# Binding an actinomycete nitroreductase

A tryptophan projects from a helix near the N-terminus of this actinomycete nitroreductase, with aliphatic residues and arginines around it. That helix and the neighbouring loops form the site for a 75-residue minibinder.

Target sequence: MSAEQPDVIAGDRFAAAFNRAAAWLTRRGVSLLGSRLLEVRGRSSGEPRQTVVNLLRLDDGSTFLVAPRGITQWVKNVRALPDGQVVTVLGRHREEWVATEVTSPEAALPVLRHYLRRWAWEVGAFFPPGISAKSPDEDIVPLVGRKPVFRLTPRSG

Starting binder: QYYSGLIQTEEDQRFLQALVMYAALILARAPESTIREARREAKRRARKSGKAERFLALEDEAWDELKEEVEEEAQ

Computed backbone of the complex, before any changes:
Amino acid sequence: MSAEQPDVIAGDRFAAAFNRAAAWLTRRGVSLLGSRLLEVRGRSSGEPRQTVVNLLRLDDGSTFLVAPRGITQWVKNVRALPDGQVVTVLGRHREEWVATEVTSPEAALPVLRHYLRRWAWEVGAFFPPGISAKSPDEDIVPLVGRKPVFRLTPRSG
Amino acid sequence: QYYSGLIQTEEDQRFLQALVMYAALILARAPESTIREARREAKRRARKSGKAERFLALEDEAWDELKEEVEEEAQ
Repeated sequence: MSAEQPDVIAGDRFAAAFNRAAAWLTRRGVSLLGSRLLEVRGRSSGEPRQTVVNLLRLDDGSTFLVAPRGITQWVKNVRALPDGQVVTVLGRHREEWVATEVTSPEAALPVLRHYLRRWAWEVGAFFPPGISAKSPDEDIVPLVGRKPVFRLTPRSG
Repeated sequence: QYYSGLIQTEEDQRFLQALVMYAALILARAPESTIREARREAKRRARKSGKAERFLALEDEAWDELKEEVEEEAQ
């Protein structure tokens, strides 16, 4: 058994370990700049899946998720939900939401800009080189749809 | 707030980054000397951000569970 390499490949294994550590800490109630576990049923298996996301809450109270890696498994799972119902978890704290994708560039652009401002240190590598929260609108607008954005609204319950 | 949870300042952010690094290196089964350096860094950041007691309490609370997760992966 020699699945791990200490040199060049260690970065990929370390990135996986980093995500597991973040998920583990978030499960114990330690939030990393708004980290949560997003729980979504798998579109094929029907089984609950958890992944670490950063919950972006704007000054007006509106709440969003951004998928910096693009159309990943959790994005596909959310898109497949007929009712958009997802859960976020921080320790024992569970919150139920309806996730609605933001497709309008006018609505998505300020969310992407705030997301970059908050988490560039963590996710900057997933964005084109040179893109930052200070980039002009015309450089960020093409990312709309390529970096899915979801609005989370509390579910009545 | 969006710096919600434990993060209030840039120093808080650096402490939590160091804490995640420390846990990640344990999960990655890094060499003991590397883990020790990461622990030192996490303690330094905790002290600089005023979180030294919180770091020690979290470390005590969480360590057995984290080590159990590493052992389960080895099976």

The structures are computed, and the effect of each substitution is deduced from how favorable the predicted interface looks, not from measurement.

Initially, the binder's helix 1 lies along the target's Phe14, Phe18, Ala21 and Leu25, while helix 3 meets the tryptophan, Trp24, and pairs glutamates with the target's Arg20 and Arg28. Every substitution is in the binder, and each mutant is made from and compared with the best design so far, the template.

## The helical contact surface

With Leu27Thr and Ala62Glu, predicted affinity falls sharply. In the template, Leu27 rests on the target's Arg20 and Ala21, and Ala62 on its Trp24. The mutant cannot be placed reliably on the target. Lost hydrophobic surface or a charge beside the indole could be responsible.

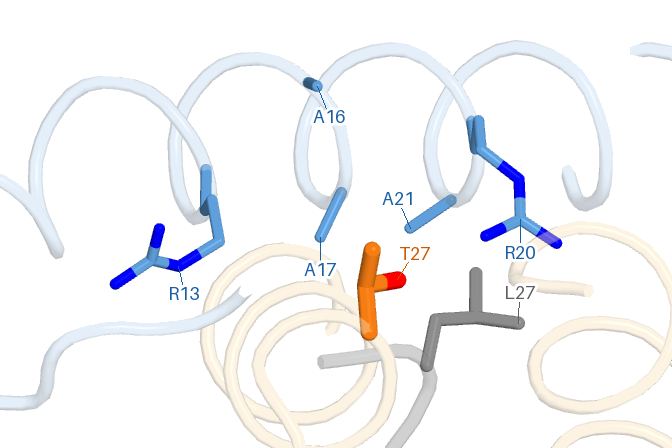
Leu27Thr overlaid on the template's pose near the target's Ala17, Arg20 and Ala21, with the old side chain gray, the new one orange and target residues blue. Throughout, dashed lines are the polar contacts of just the one model drawn; the text follows the consensus of the predictions, so the two can differ.

Ala23Met is predicted to improve binding and becomes the template. Alanine only grazes the target's Ala21, whereas methionine reaches Ala21, Trp24 and Leu25, probably filling a nonpolar gap. The binder shifts: its Leu66 leaves Trp24, its Leu58 meets that ring, and its Ala28 backbone hydrogen-bonds to the target's Arg13.

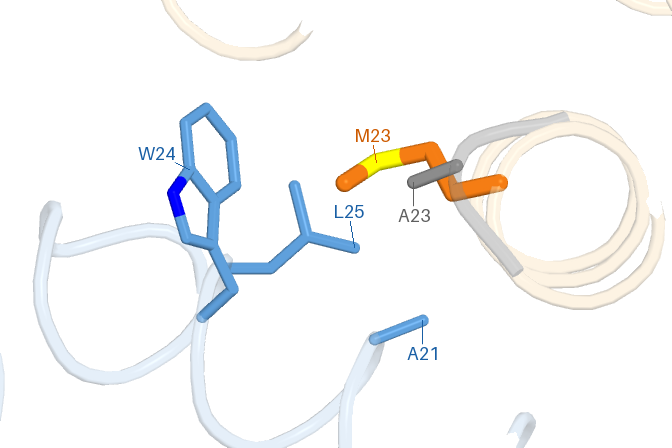
Ala23Met with the target's Ala21, Trp24 and Leu25.

Leu16Ile together with Ala62Asp severely impairs predicted binding. Leu16 had touched the target's Val30, and Ala62 its Trp24; now no dependable binding mode emerges. Position 62 again receives an acid, but the change in branching at 16 could also matter.

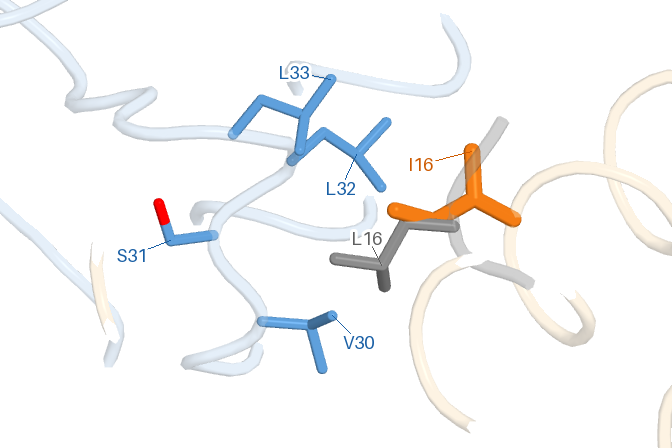
Leu16Ile near the target's Val30, Ser31 and Leu32.

## The N-terminal loop and helix 1

Ser4Glu raises predicted affinity and is kept. The serine, in the binder's N-terminal loop, only brushes the target's Arg57. Glutamate forms a salt bridge with the target's Arg92 and a hydrogen bond to its backbone. This appears to anchor the loop, since the binder's Tyr2 also settles against the target's Arg28, Gly91 and Arg92.

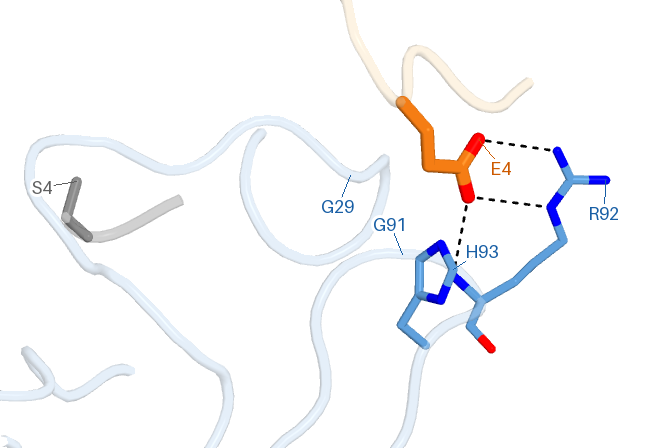
Ser4Glu near the target's Gly91 and Arg92, with the old binder overlaid on the new pose.

Combining Ala24Val with Leu27Met causes a large drop in predicted affinity. The binder's Ala24 fits against the target's Phe14, Ala17 and Phe18, but valine keeps only Phe14. Met27 keeps the target's Ala17 and loses Arg20 and Ala21, and the binder moves. A branched side chain may wedge the helices apart, though valine is not tested alone.

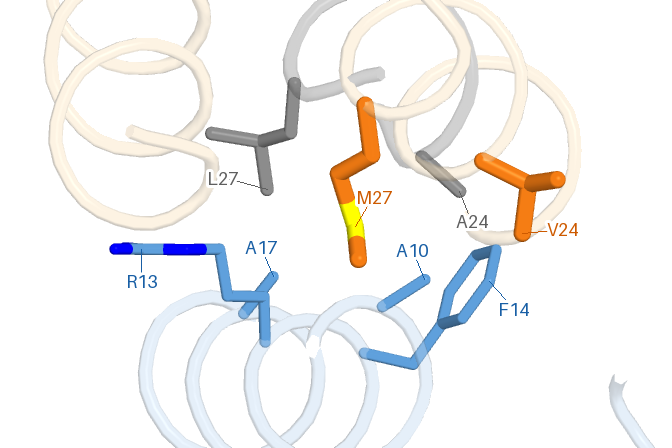
Ala24Val and Leu27Met near the target's Phe14 and Ala17, with the old binder overlaid on the new pose.

Ile7Val with Leu27Tyr leaves predicted affinity about level, so the template stands. Either residue at 7 merely skims the target's Val30, and tyrosine covers the target's Ala17, Arg20 and Ala21 as leucine does. The binder's Leu6 gains contact with Val30, while its Glu4 loses the hydrogen bond to Arg92.

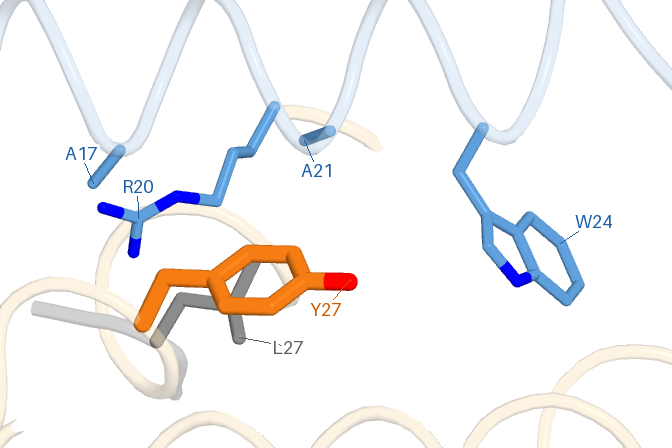
Leu27Tyr with the target's Ala17, Arg20, Ala21 and Trp24.

Paired with Trp63Thr, Leu27Tyr is predicted to improve binding, and both enter the template. Tyr27 keeps leucine's partners, and position 63 in helix 3 has no lasting target contact either way. The binder's Leu16 and Leu58 now reach the target's Leu25. Helix packing may adjust subtly, but neither substitution can be credited separately.

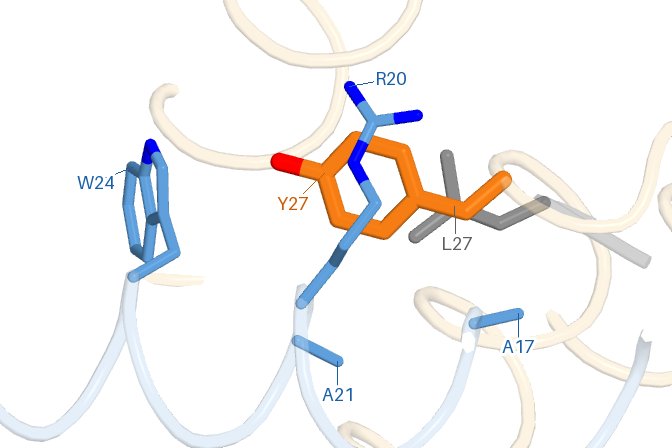
Leu27Tyr in this mutant, beside the target's Ala17, Arg20 and Ala21.

## Charged edges and the hydrophobic centre

Predicted affinity falls steeply with Glu61Asn. In helix 3, glutamate both leans on the target's Trp24 and forms a salt bridge with its Arg28. The shorter, neutral asparagine retains only the ring contact, and the binder's Leu16 and Leu58 leave the target's Leu25. The charge pair probably steadies the neighbouring hydrophobic packing.

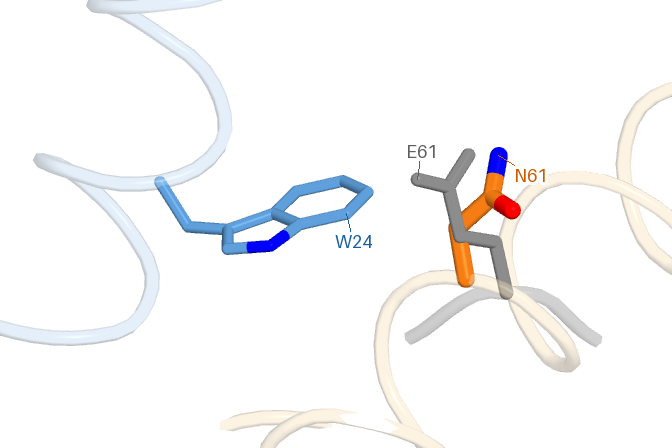
Glu61Asn beside the target's Trp24, with the old binder overlaid on the new pose.

Ile7Val plus Val20Gln is predicted to impair binding greatly. Position 7 loses its faint touch on the target's Val30. The binder's Val20 sits among the target's Phe18, Leu25 and Leu32; glutamine trades Leu32 for Ala22 and hydrogen-bonds to the Phe18 backbone. The binder shifts, and its Tyr2 loses its hold on the target.

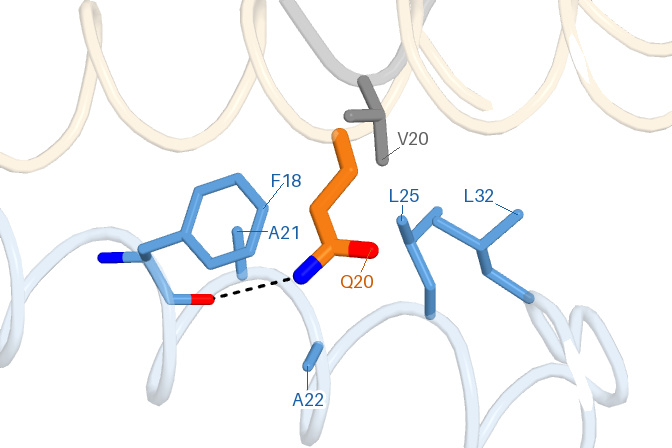
Val20Gln among the target's Phe18, Ala22, Leu25 and Leu32.

Tyr27Glu with Glu73Gln also brings a large fall in predicted affinity. Glu27 gains a salt bridge to the target's Arg20 but gives up Ala21, while Gln73 loses the bridge that Glu73 made to the same arginine. Relocating the charge apparently fails to make up for the lost contacts.

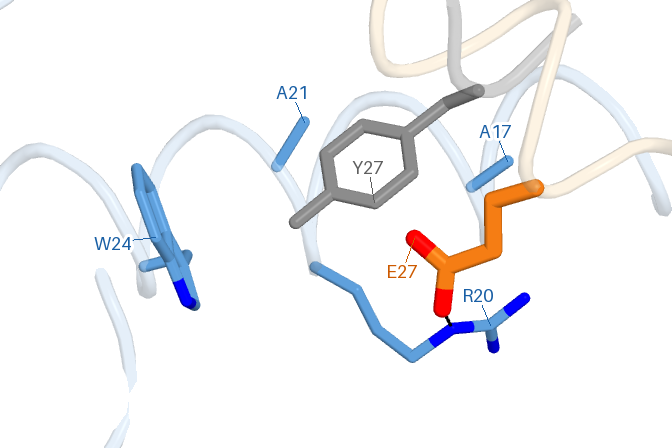
Tyr27Glu near the target's Ala17, Arg20 and Ala21.

For Tyr3Val with Arg29Thr, predicted binding is much weaker. The backbone hydrogen bond between the binder's Tyr3 and the target's Arg28 disappears, the binder moves, and its Tyr2 detaches. Valine may alter the loop's shape, though an indirect effect from position 29, which has no stable target contact, remains possible.

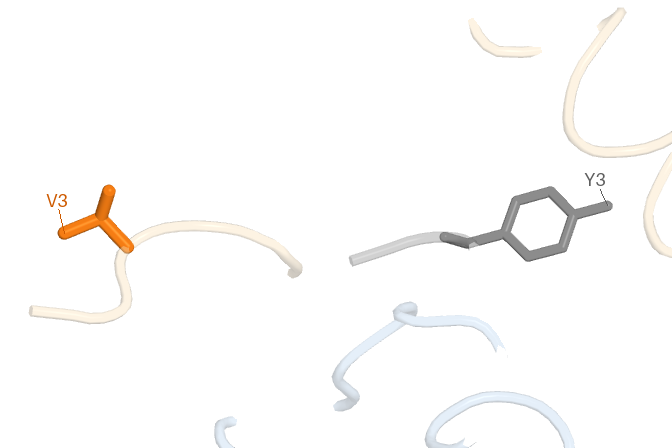
Tyr3Val, with the old binder overlaid on the new pose and no target residue near enough to draw.

Val20Gln alone lowers predicted affinity, though less than it does with Ile7Val. Glutamine again bonds to the target's Phe18 backbone and abandons Leu32. That hydrogen bond probably cannot repay the cost of removing an amide from water in such nonpolar surroundings.

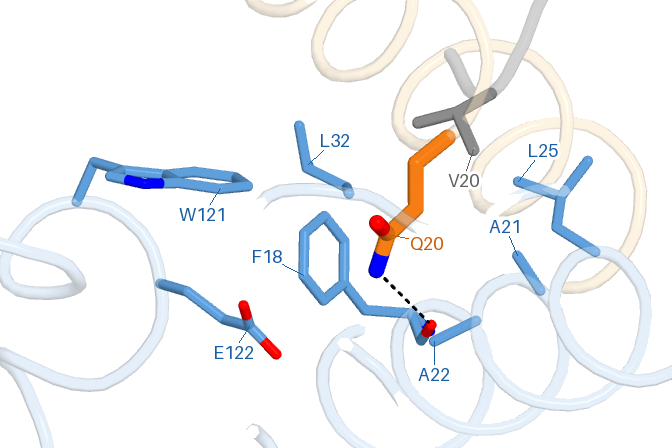
Val20Gln as a single substitution, with the target's Phe18, Ala22, Leu25 and Leu32.

Leu16Asn is predicted to impair binding severely. Leucine spans the target's Leu25, Val30 and Leu32. Asparagine keeps only Val30 of these and hydrogen-bonds to the target's Ser31 backbone, while the binder shifts and loses hydrogen bonds from its N-terminal loop. Here too, a polar contact seems a poor exchange for hydrophobic fit.

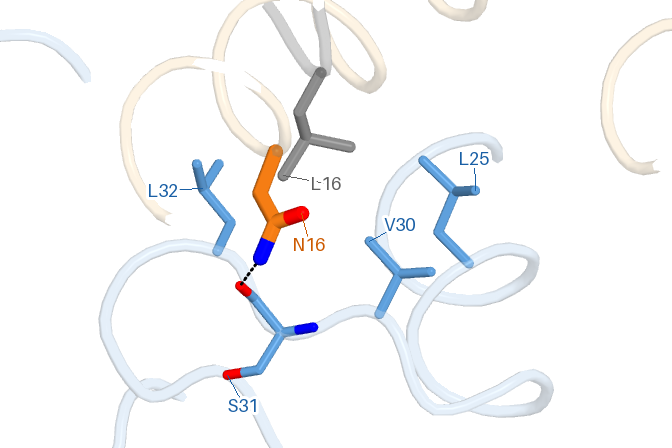
Leu16Asn with the target's Leu25, Val30, Ser31 and Leu32.

## Around Trp24 and Arg28

Ala62Leu sharply reduces predicted affinity. Leucine still touches the target's Trp24, but the binder's Leu16 and Val20 lose the target's Leu25. The earlier mutants with glutamate or aspartate here also fare badly in the predictions, so limited room is a plausible common explanation.

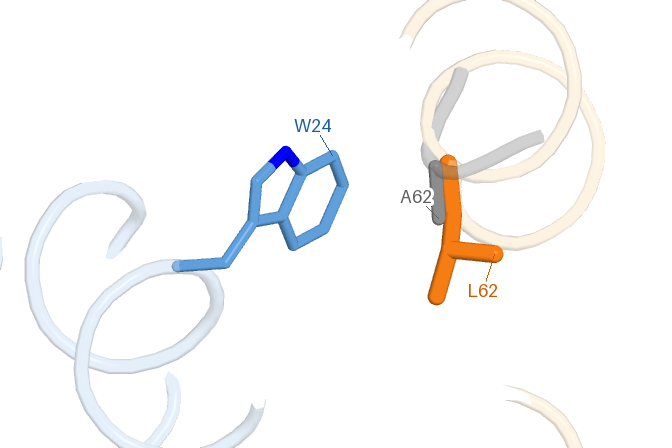
Ala62Leu against the target's Trp24.

With Tyr27Met and Glu65Trp, predicted affinity falls. Methionine preserves tyrosine's contacts. Trp65 lies against the target's Trp24 but lacks glutamate's hydrogen bond to that residue and its salt bridge to the target's Arg28. These losses are the likelier cause, although the substitutions are not separated.

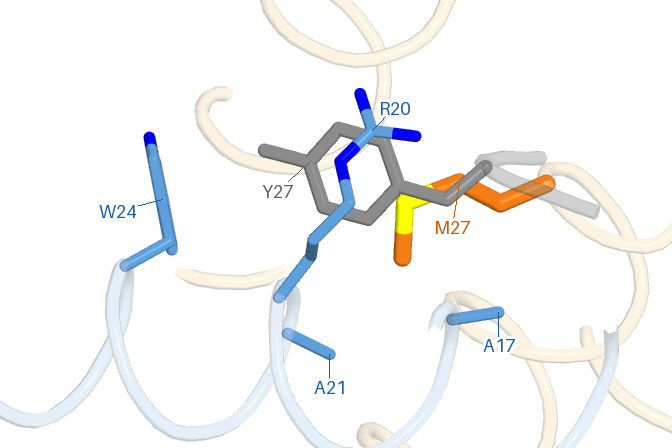
Tyr27Met near the target's Ala17, Arg20 and Ala21.

Gln1Glu and Leu19Val together weaken predicted binding considerably. Position 1 loses a marginal contact with the target's Arg28, while Val19 meets the target's Leu25 more fully than leucine did. The binder shifts, loosening its Tyr2 and Tyr3. The local contacts do not explain so large an effect.

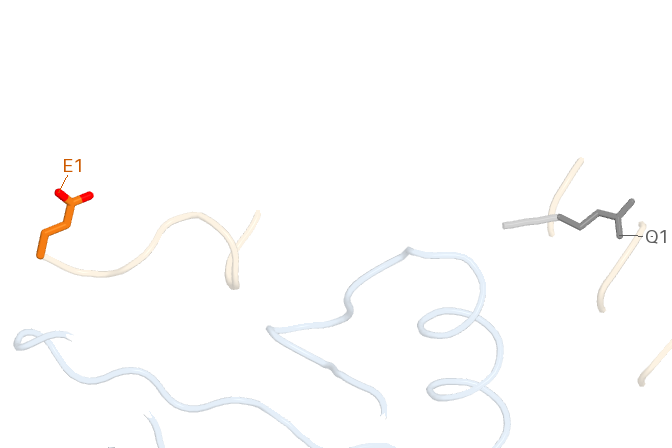
Gln1Glu, with the old binder overlaid on the new pose and no target residue within drawing range.

Tyr2Asp with Glu4Ser is predicted to impair binding. Asp2 takes over the salt bridge to the target's Arg92 but loses tyrosine's contacts with Arg28 and Gly91. Ser4 has neither of glutamate's bonds to Arg92, and binder contacts with the target's Leu25 thin out. A charge pair alone seems insufficient in this loop.

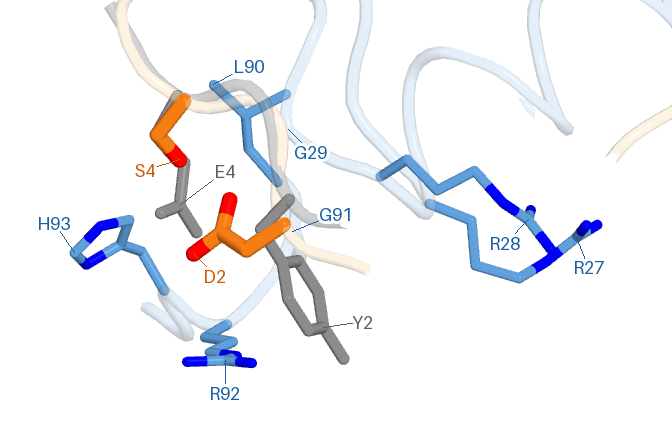
Tyr2Asp and Glu4Ser near the target's Arg28, Gly91 and Arg92.

## The interface as a whole

The best design carries Ser4Glu, Ala23Met, Leu27Tyr and Trp63Thr. Its interface is modelled with confidence, and its predicted affinity is far above that of the starting binder.

Final binder: QYYEGLIQTEEDQRFLQALVMYMALIYARAPESTIREARREAKRRARKSGKAERFLALEDEATDELKEEVEEEAQ

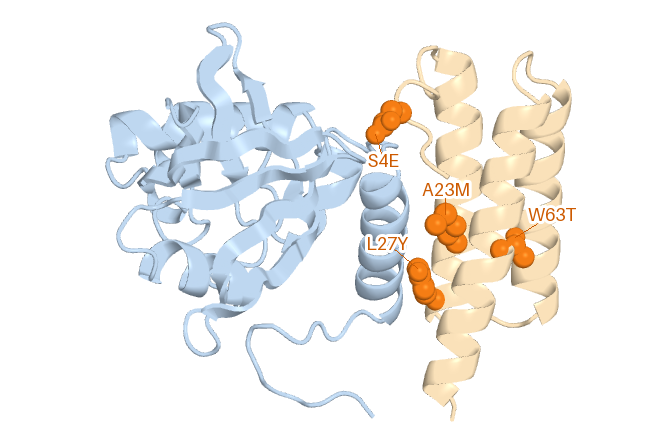
The final complex, with the target pale blue, the binder pale orange and side chains that differ from the start as orange spheres.

The predictions favor a closely fitted nonpolar centre. The binder's Leu16 and Val20 cover the target's patch around Leu25 and Leu32, and Met23 reaches between Ala21, Trp24 and Leu25. Binder position 27 accommodates leucine or tyrosine over the target's Ala17, Arg20 and Ala21. Alanine is favored at binder position 62, against the target's Trp24, and probably at binder position 24, against Phe14 and Phe18.

At the edges, the predictions favor glutamates facing the target's arginines: binder positions 61 and 65 for Arg28, 69 and 73 for Arg20, and 4 for Arg92, with Tyr2 and Tyr3 supporting the loop. Among these, only positions 4 and 61 are tested singly. The computed results argue against amides at 16 or 20, larger side chains at 62, and giving up established packing for a new hydrogen bond or salt bridge.